# Tuning a minibinder against aminodeoxychorismate lyase

The target is aminodeoxychorismate lyase from Candidatus Yanofskybacteria, possibly just one domain of it: MGENFDEKIDAINQDELVIASMLEKEAKTENDMHLIAGIIEKRLELKMPLQIDATVAYGACLRRAVIARFMRDCDVTQINLVQEIQIDSAYNTYTRVGLPAGPISNPGLKAIQAALNPQPSDYLYYLSARDDGRIIYAKTAAEHLANRRKYLGF

The starting binder has 90 residues: MEKLELELELKILKGIKKILDAIEDALIEAYAPLEEKMLKEALEKGDPEEMIKIMRFMDSLANAIDMVMNYPFSKVHKAMKKIKKELEKQ

In silico complex, binder last:
Amino acid sequence: MGENFDEKIDAINQDELVIASMLEKEAKTENDMHLIAGIIEKRLELKMPLQIDATVAYGACLRRAVIARFMRDCDVTQINLVQEIQIDSAYNTYTRVGLPAGPISNPGLKAIQAALNPQPSDYLYYLSARDDGRIIYAKTAAEHLANRRKYLGF
Amino acid sequence: MEKLELELELKILKGIKKILDAIEDALIEAYAPLEEKMLKEALEKGDPEEMIKIMRFMDSLANAIDMVMNYPFSKVHKAMKKIKKELEKQ
């Protein structure tokens, strides 16, 4: 029950915890978490923005909580990502290179393991298909643009 | 009566979406060979820093295309969804 955080948590540094918190939001399967961890590491090394929607949504929720002062909950599914991606913040991984300012979730053991052991690949892009939520990978920006049109369209 | 108006509005929105689809297709069609050419030229020169600069540029340009296209698509999609819900009430 609470054993997901045993020795793995004791070994994790802050950057790995932040990465694990993003993996927890971005993937359901352990294999996808390892592949996405590999993409995150590659983008960090290349100094390319991570472009992760979950970090933008989290940052928007934090901003709303500060403005509202009494807002206890923020439903991330109600965040208008099209607008929020354009608003620079410490959590906006579209407008800034590098990790967001802090964790965006409480990661489980699978996400922690994936952050500690990223899987190398030729992929640099991914998205979650609208119909079934499976992760669609791409090696190039052109492939990713085509995938967005194919798998995120109506 | 209202049903007919809703159906006409939906038809117009479908036409707008078709135009947006064509614009995005044209952008992707132009984008892909540019990316391929620039990456190929950098690879032939064997300059890792030039390769990385091209990767960053192409990534930034793709993100800009995505941002520009997502807004009108989102607006049209939301409008069509609203009209479809109203038609279900008819």
């Amino acid at each position: 029950m609470g054993e997901n955080f045993d020795e793995k948590i004791d070994a994790i540094n802050q950057d790995e915890l932040v990465i694990a918190s993003m993996l927890e939001k971005e993937a359901k399967t352990e294999n996808d978490m390892h592949l996405i961890a590999g993409i995150i590491e590659k983008r960090l090394e290349l100094k390319m923005p991570l472009q992760i929607d979950a970090t933008v949504a989290y940052g928007a929720c934090l901003r709303r909580a500060v403005i509202a002062r009494f807002m206890r909950d923020c439903d991330v599914t109600q965040i208008n990502l099209v607008q929020e991606i354009q608003i620079d913040s410490a959590y906006n991984t579209y407008t800034r290179v590098g990790l967001p300012a802090g964790p965006i979730s409480n990661p489980g053991l699978k996400a922690i393991q994936a952050a500690l052991n990223p899987q190398p690949s030729d992929y640099l892009y991914y998205l979650s298909a609208r119909d079934d939520g499976r992760i669609i990978y791409a090696k190039t920006a052109a492939e990713h643009l085509a995938n967005r049109r194919k798998y995120l369209g109506f | 009566m209202e049903k007919l108006e809703l159906e006409l509005e939906l038809k117009i929105l479908k036409g707008i979406k078709k135009i947006l689809d064509a614009i995005e297709d044209a952008l992707i069609e132009a984008y892909a060979p540019l990316e391929e050419k620039m990456l190929k030229e950098a690879l032939e020169k064997g300059d890792p820093e030039e390769m990385i600069k091209i990767m960053r540029f192409m990534d930034s340009l793709a993100n800009a295309i995505d941002m520009v296209m997502n807004y009108p698509f989102s607006k049209v999609h939301k409008a069509m969804k609203k009209i479809k819900k109203e038609l279900e009430k008819q």

The site mixes positive charge with nonpolar surface. The binder's first helix runs past target residues A141, A142, L145 and R149. Its second reaches from the target's R43, L46 and M48 across to R148, V82 and F154.

All structures and outcomes here are computed, not measured, with each effect inferred by comparing predicted interfaces. Each trial modifies the best design so far, the incumbent.

## D25→H/M67→Q

Binder D25 forms a salt bridge with target R149, while binder M67 rests against target Y94. What's the likely effect of histidine at 25 and glutamine at 67?

A loss in binding is predicted. H25 still touches R149, but its salt bridge goes, as does binder D21's. Q67 meets target I85 and hydrogen-bonds to Q86. Lost charge pairing may be responsible, though neither substitution is tested alone.

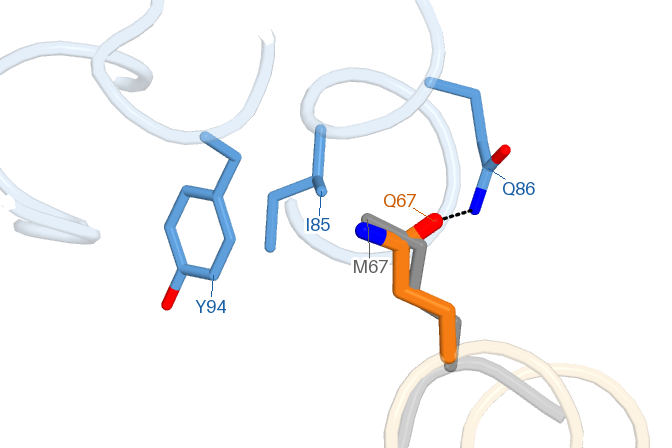
M67→Q, with the old side chain gray, the new one orange, and target I85, Q86 and Y94 blue. Throughout, dashed lines are the polar contacts of just the one model drawn; the text follows the consensus of the predictions, so the two can differ.

## Y31→H

Binder Y31 lies across target A141, A142 and L145. Does a histidine variant lose affinity?

Yes, predicted affinity falls sharply. H31 finds no stable contact, the binder shifts, and its E35 loses hold of the target backbone. The smaller, more polar ring probably covers this nonpolar patch poorly.

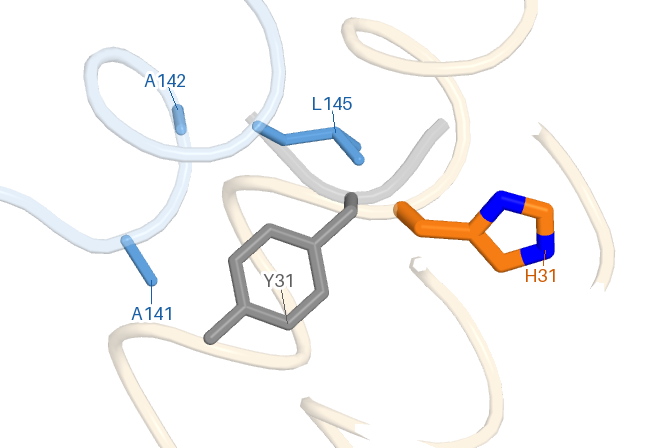
Y31→H beside target A141, A142 and L145.

## H77→W

Binder H77 leans on target F154. How does tryptophan here affect the favorability of binding?

It goes down in the prediction. W77 still touches F154, so the contacts don't explain the loss.

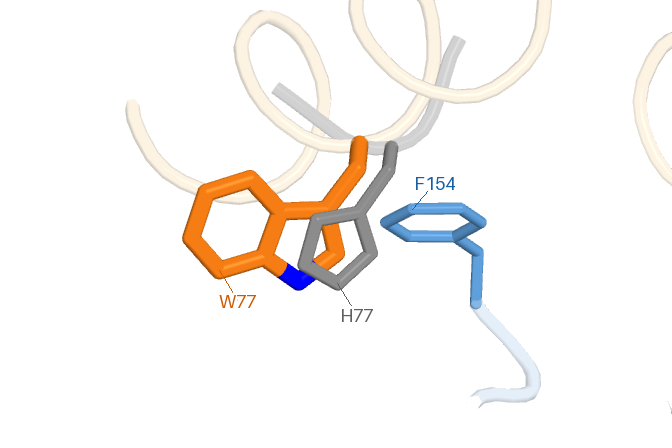
H77→W beside target F154.

## N63→T

Binder N63 only grazes target Q51 and Y94. Does a threonine variant retain, exceed or fall short of the incumbent's binding?

It is predicted to retain it. T63 hydrogen-bonds to Q51, and binder M67 picks up target I85. A new hydrogen bond may merely replace one with water. The incumbent stays.

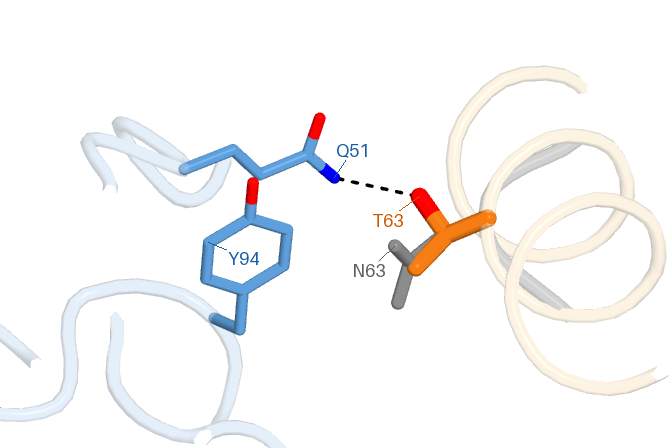
N63→T near target Q51 and Y94.

## E35→K

Binder E35 hydrogen-bonds to the backbone of target A141 and A142. Does a lysine variant gain or lose affinity?

It loses much of its predicted affinity, and the binder can no longer be placed reliably. Exposed backbone NH groups at the start of a helix welcome a carboxylate. Lysine cannot accept their hydrogen bonds, which likely explains the result.

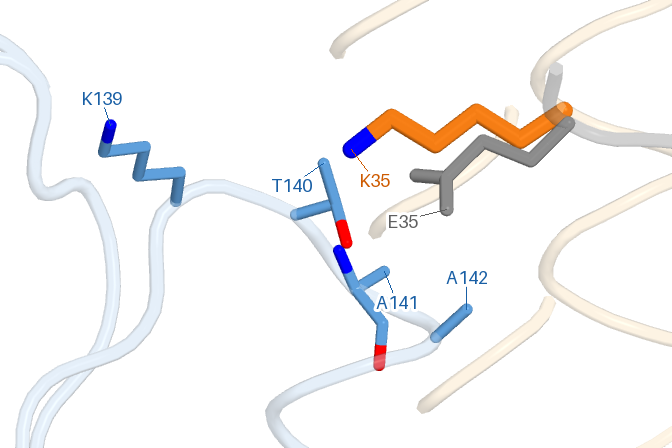
E35→K laid onto the earlier design's pose, with target K139, T140, A141 and A142.

## I28→L

Binder I28 nestles against target L145 and R149. What's the likely effect of leucine?

Binding is predicted to weaken. L28 keeps L145 but trades R149 for target A146, and binder A62 slips off L145. The side chains are isomers, so shape appears to matter here.

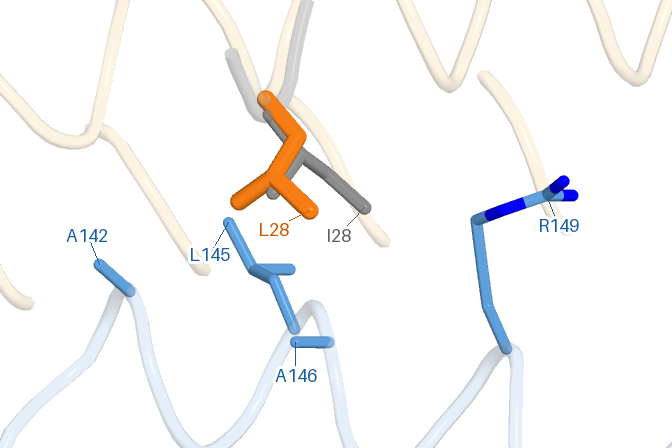
I28→L among target A142, L145, A146 and R149.

## N70→Y

Binder N70 just brushes target V82 and R148. Does a tyrosine variant lose affinity?

No, modelled affinity is roughly preserved. Y70 rests on target V82 and F154, and binder I65 reaches target L145, while binder M67 exchanges target Y94 for I85. These changes bring no clear benefit, and the starting design remains the incumbent.

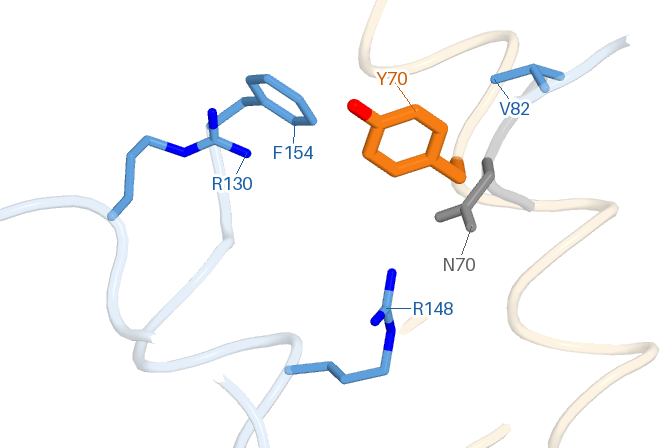
N70→Y with target V82, R130, R148 and F154.

## R56→K/I65→E

Binder R56 hydrogen-bonds to the backbone of target L46, while binder I65 has no lasting target contact. How do lysine at 56 and glutamate at 65 affect the favorability of binding?

Computed favorability drops steeply, leaving no dependable pose. Lysine may miss the backbone, or glutamate may disturb the binder's own packing. This trial cannot separate the two.

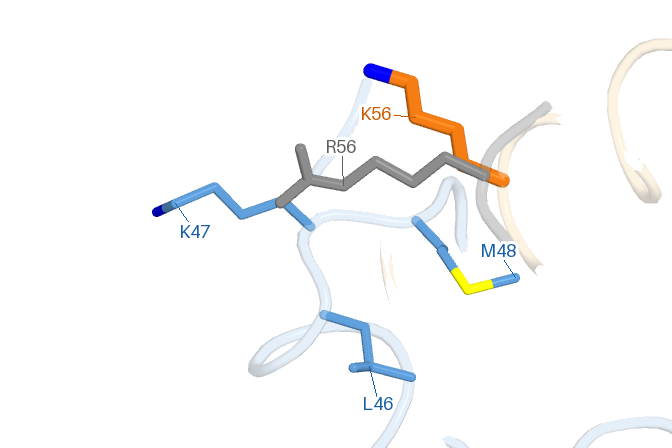
R56→K laid onto the earlier design's pose, with target L46, K47 and M48.

## D59→N

Binder D59 forms a salt bridge with target R43, hydrogen-bonds to Q51 and Y125, and touches M48. Does an asparagine variant match, exceed or trail the incumbent?

It roughly matches it in predicted binding and is not kept. N59 retains only Q51, and the binder shifts, bringing its L43 onto target L46 and its M51 onto target M48. That packing may offset the salt bridges lost at binder positions 21, 25 and 59.

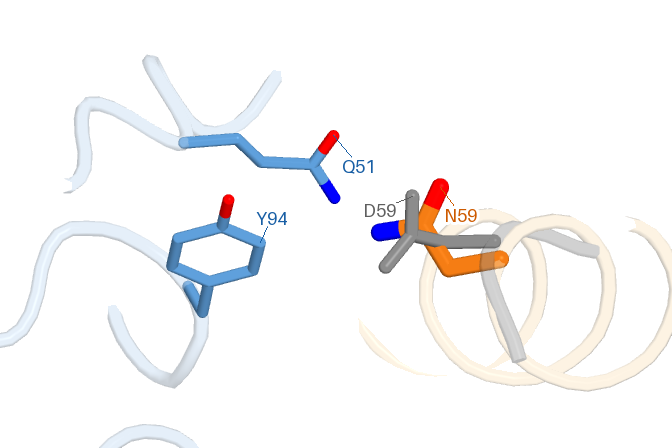
D59→N with target Q51 and Y94, the old binder laid onto the new pose.

## M58→A/D66→N

Binder M58 skims target A141, and binder D66 forms a salt bridge with target R148. With alanine at 58 and asparagine at 66, is affinity gained or lost?

Predicted affinity is gained, and this becomes the incumbent. A58 still hardly reaches A141, while N66 and binder N70 both hydrogen-bond to R148. That arrangement may suit the arginine, but trimming the methionine could also contribute.

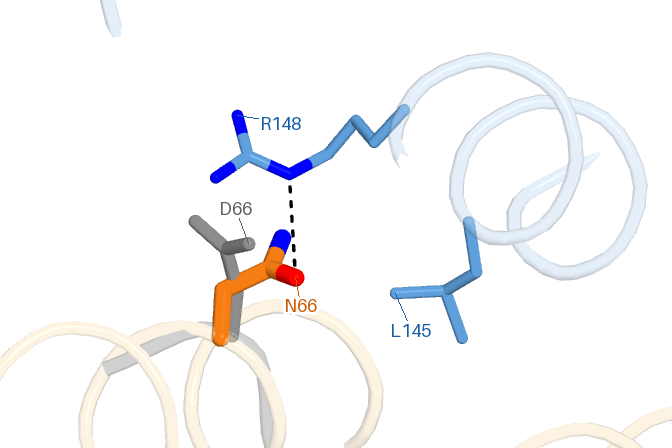
D66→N beside target L145 and R148.

## R56→M/A62→V

Binder R56 holds the backbone of target L46, and binder A62 sits against target L145. What's the likely effect of methionine at 56 and valine at 62?

A large loss in binding is expected. M56 cannot make the hydrogen bond. V62 presses on target Y125, A141, H144 and L145, and binder E24 switches its salt bridge from target R149 to R148. The missing bond, crowding at 62, or both could be responsible.

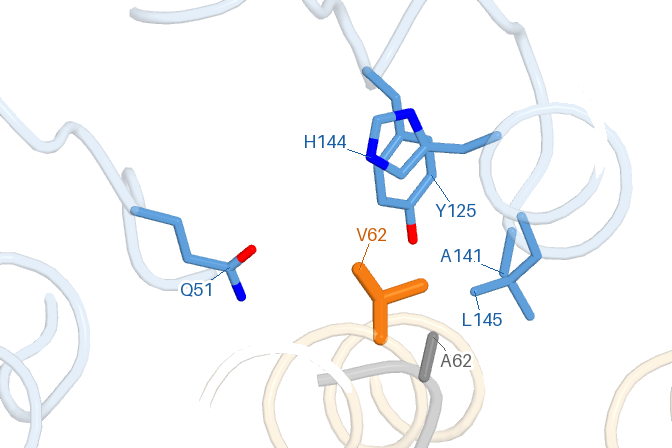
A62→V among target Q51, Y125, A141, H144 and L145.

## N70→D

Binder N70 now touches target V82 and hydrogen-bonds to R148. How does aspartate affect the favorability of binding?

It goes up in the prediction, and D70 is carried forward. It keeps V82 and forms a salt bridge with R148, apparently adding charge attraction with little change of shape.

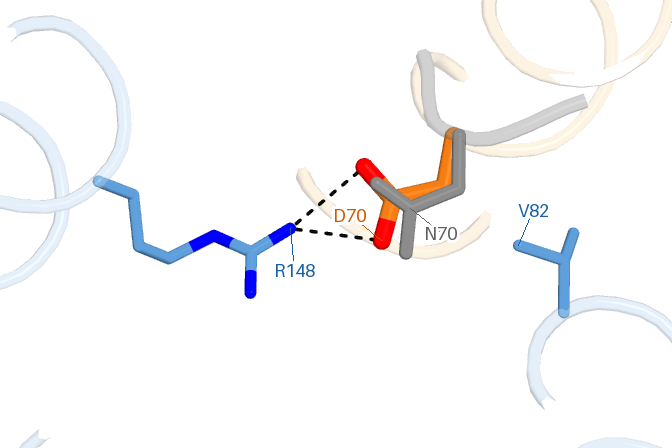
N70→D beside target V82 and R148.

## D59→S

Binder D59 still engages target R43, M48, Q51 and Y125. Does a serine variant lose affinity?

Yes, the predicted loss is severe, and the pose becomes uncertain. Serine is uncharged and probably too short to span these partners.

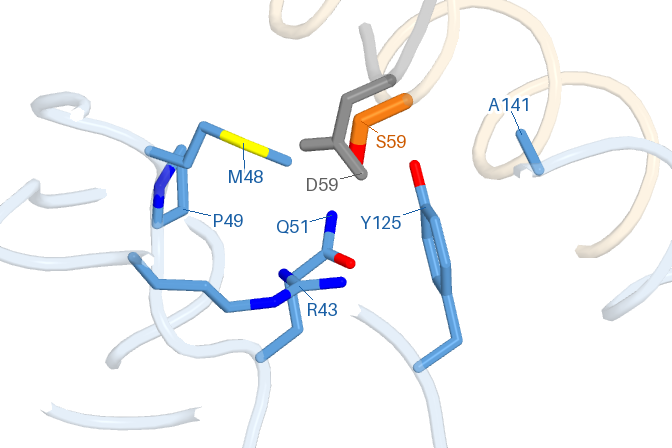
D59→S with target R43, M48, P49, Q51, Y125 and A141.

## D59→Q

Glutamine puts a longer, neutral side chain where binder D59 meets those same partners. Does this variant retain, exceed or fall short of the incumbent's binding?

It is predicted to fall far short, with no trustworthy placement. Since neutral asparagine is tolerated in the starting design, albeit in a shifted pose, aspartate's size and shape may matter more than its charge.

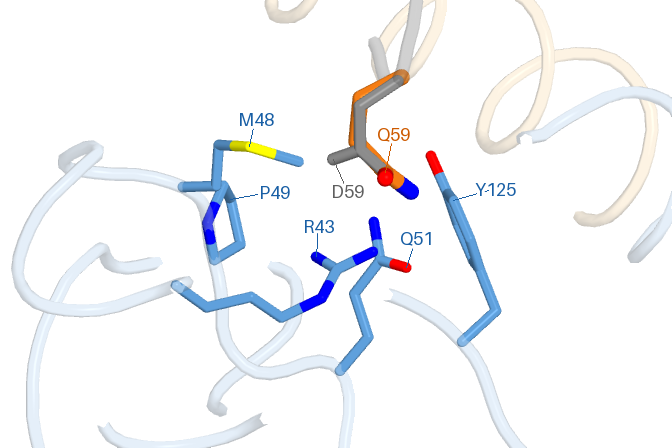
D59→Q laid onto the earlier design's pose, with target R43, M48, P49, Q51 and Y125.

## D21→E/E35→P

Binder D21 pairs with target R149, while binder E35 touches target T140 and grips the A141 and A142 backbone. With glutamate at 21 and proline at 35, is affinity gained or lost?

Much of the modelled affinity is lost. Neither new residue keeps a stable target contact. Proline lacks the carboxylate and tends to disrupt helices, making it a plausible cause, though E21 may contribute.

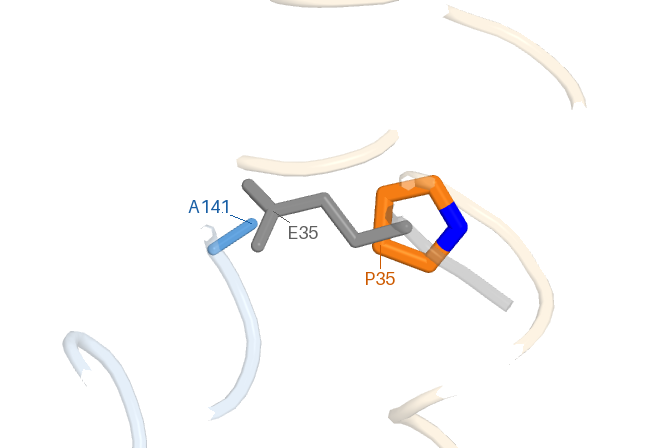
E35→P near target A141, the old binder laid onto the new pose.

## D25→S

Binder D25 makes a salt bridge with target R149. What's the likely effect of serine?

The predicted effect is a loss in binding. S25 scarcely reaches R149, and binder D21 loses its packing there. Together with the earlier histidine variant, this suggests that position 25 benefits from negative charge.

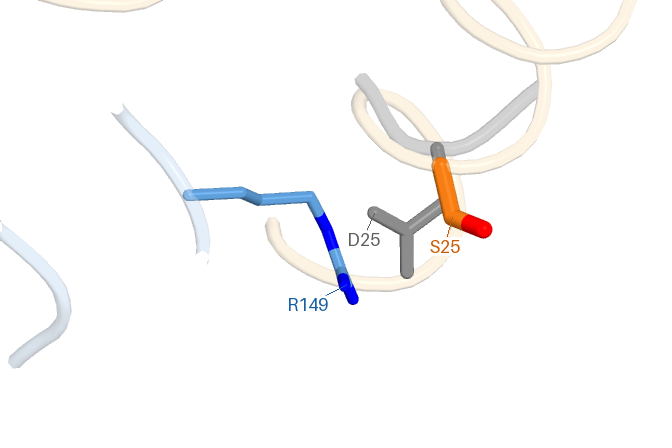
D25→S beside target R149.

## D70→S

Binder D70 touches target V82 and pairs with R148. Does a serine variant lose affinity?

Yes, computed affinity falls. S70 keeps V82 but loses the salt bridge, supporting the idea that aspartate's advantage is its charge.

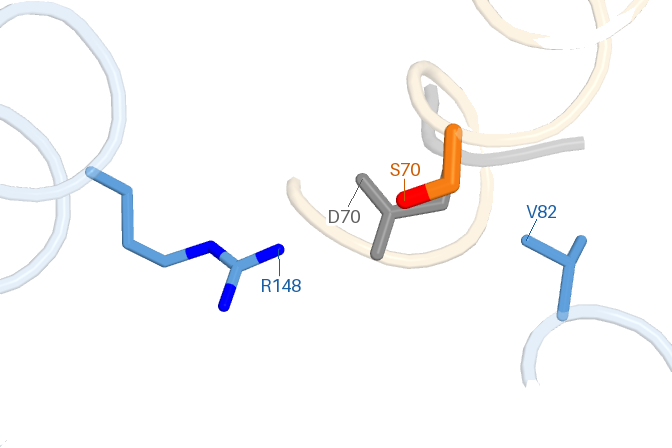
D70→S beside target V82 and R148.

## S74→D

Binder S74 makes only glancing contact with target V82. How does aspartate affect the favorability of binding?

Predicted favorability goes up, and the substitution is kept. D74 settles against V82. Closer packing may help, but no new salt bridge appears, so the contacts don't explain why an acid suits this spot.

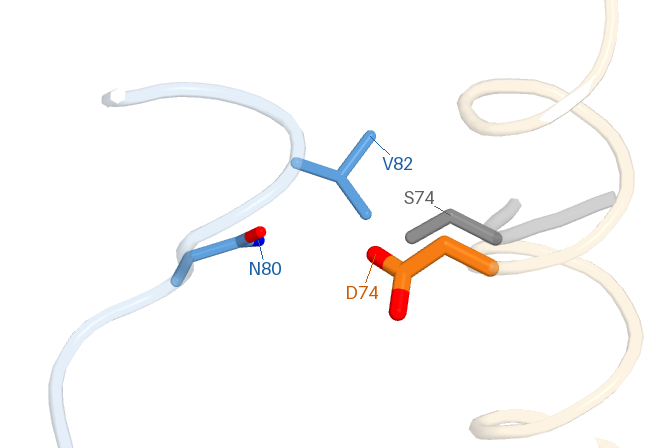
S74→D near target N80 and V82.

## The resulting design

The best design carries M58→A/D66→N/N70→D/S74→D and has a confidently modelled interface. It is predicted to bind far better than the start: MEKLELELELKILKGIKKILDAIEDALIEAYAPLEEKMLKEALEKGDPEEMIKIMRFADSLANAINMVMDYPFDKVHKAMKKIKKELEKQ

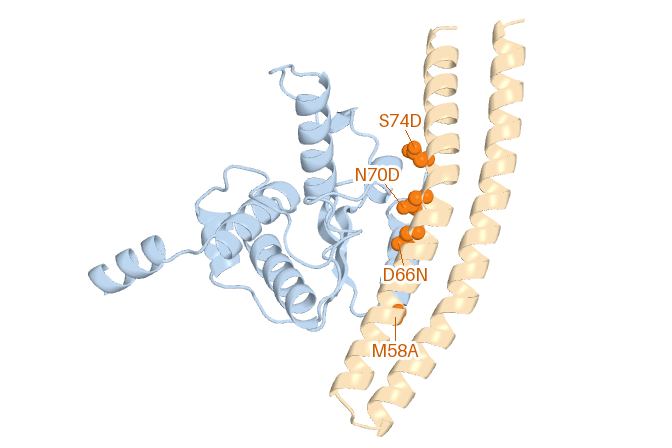
The final complex, with the target pale blue, the binder pale orange and side chains that differ from the start as orange spheres.

## What this target wants

On the binder's first helix, the predictions favor acids at 21, 24 and 25 around target R149. They prefer isoleucine at 28 and tyrosine at 31 over the nonpolar patch around target L145, and glutamate at 35 against the backbone of target A141 and A142.

On the second helix, they favor aspartate at 59 among target R43, Q51 and Y125, at 70 beside target R148, and at 74 against target V82. Arginine at 56, alanines at 58 and 62, and asparagine at 66 are supported only by paired substitutions. Binder K17, F73, V76 and H77 complete the interface around target F154.

The predictions argue against lysine or proline at 35, histidine at 31, leucine at 28, tryptophan at 77, serine or glutamine at 59, and removing the charge at 25 or 70. Extra contacts alone are a poor guide: the favored designs preserve the hydrogen bonds to the target's backbone and meet its arginines with acids of suitable length.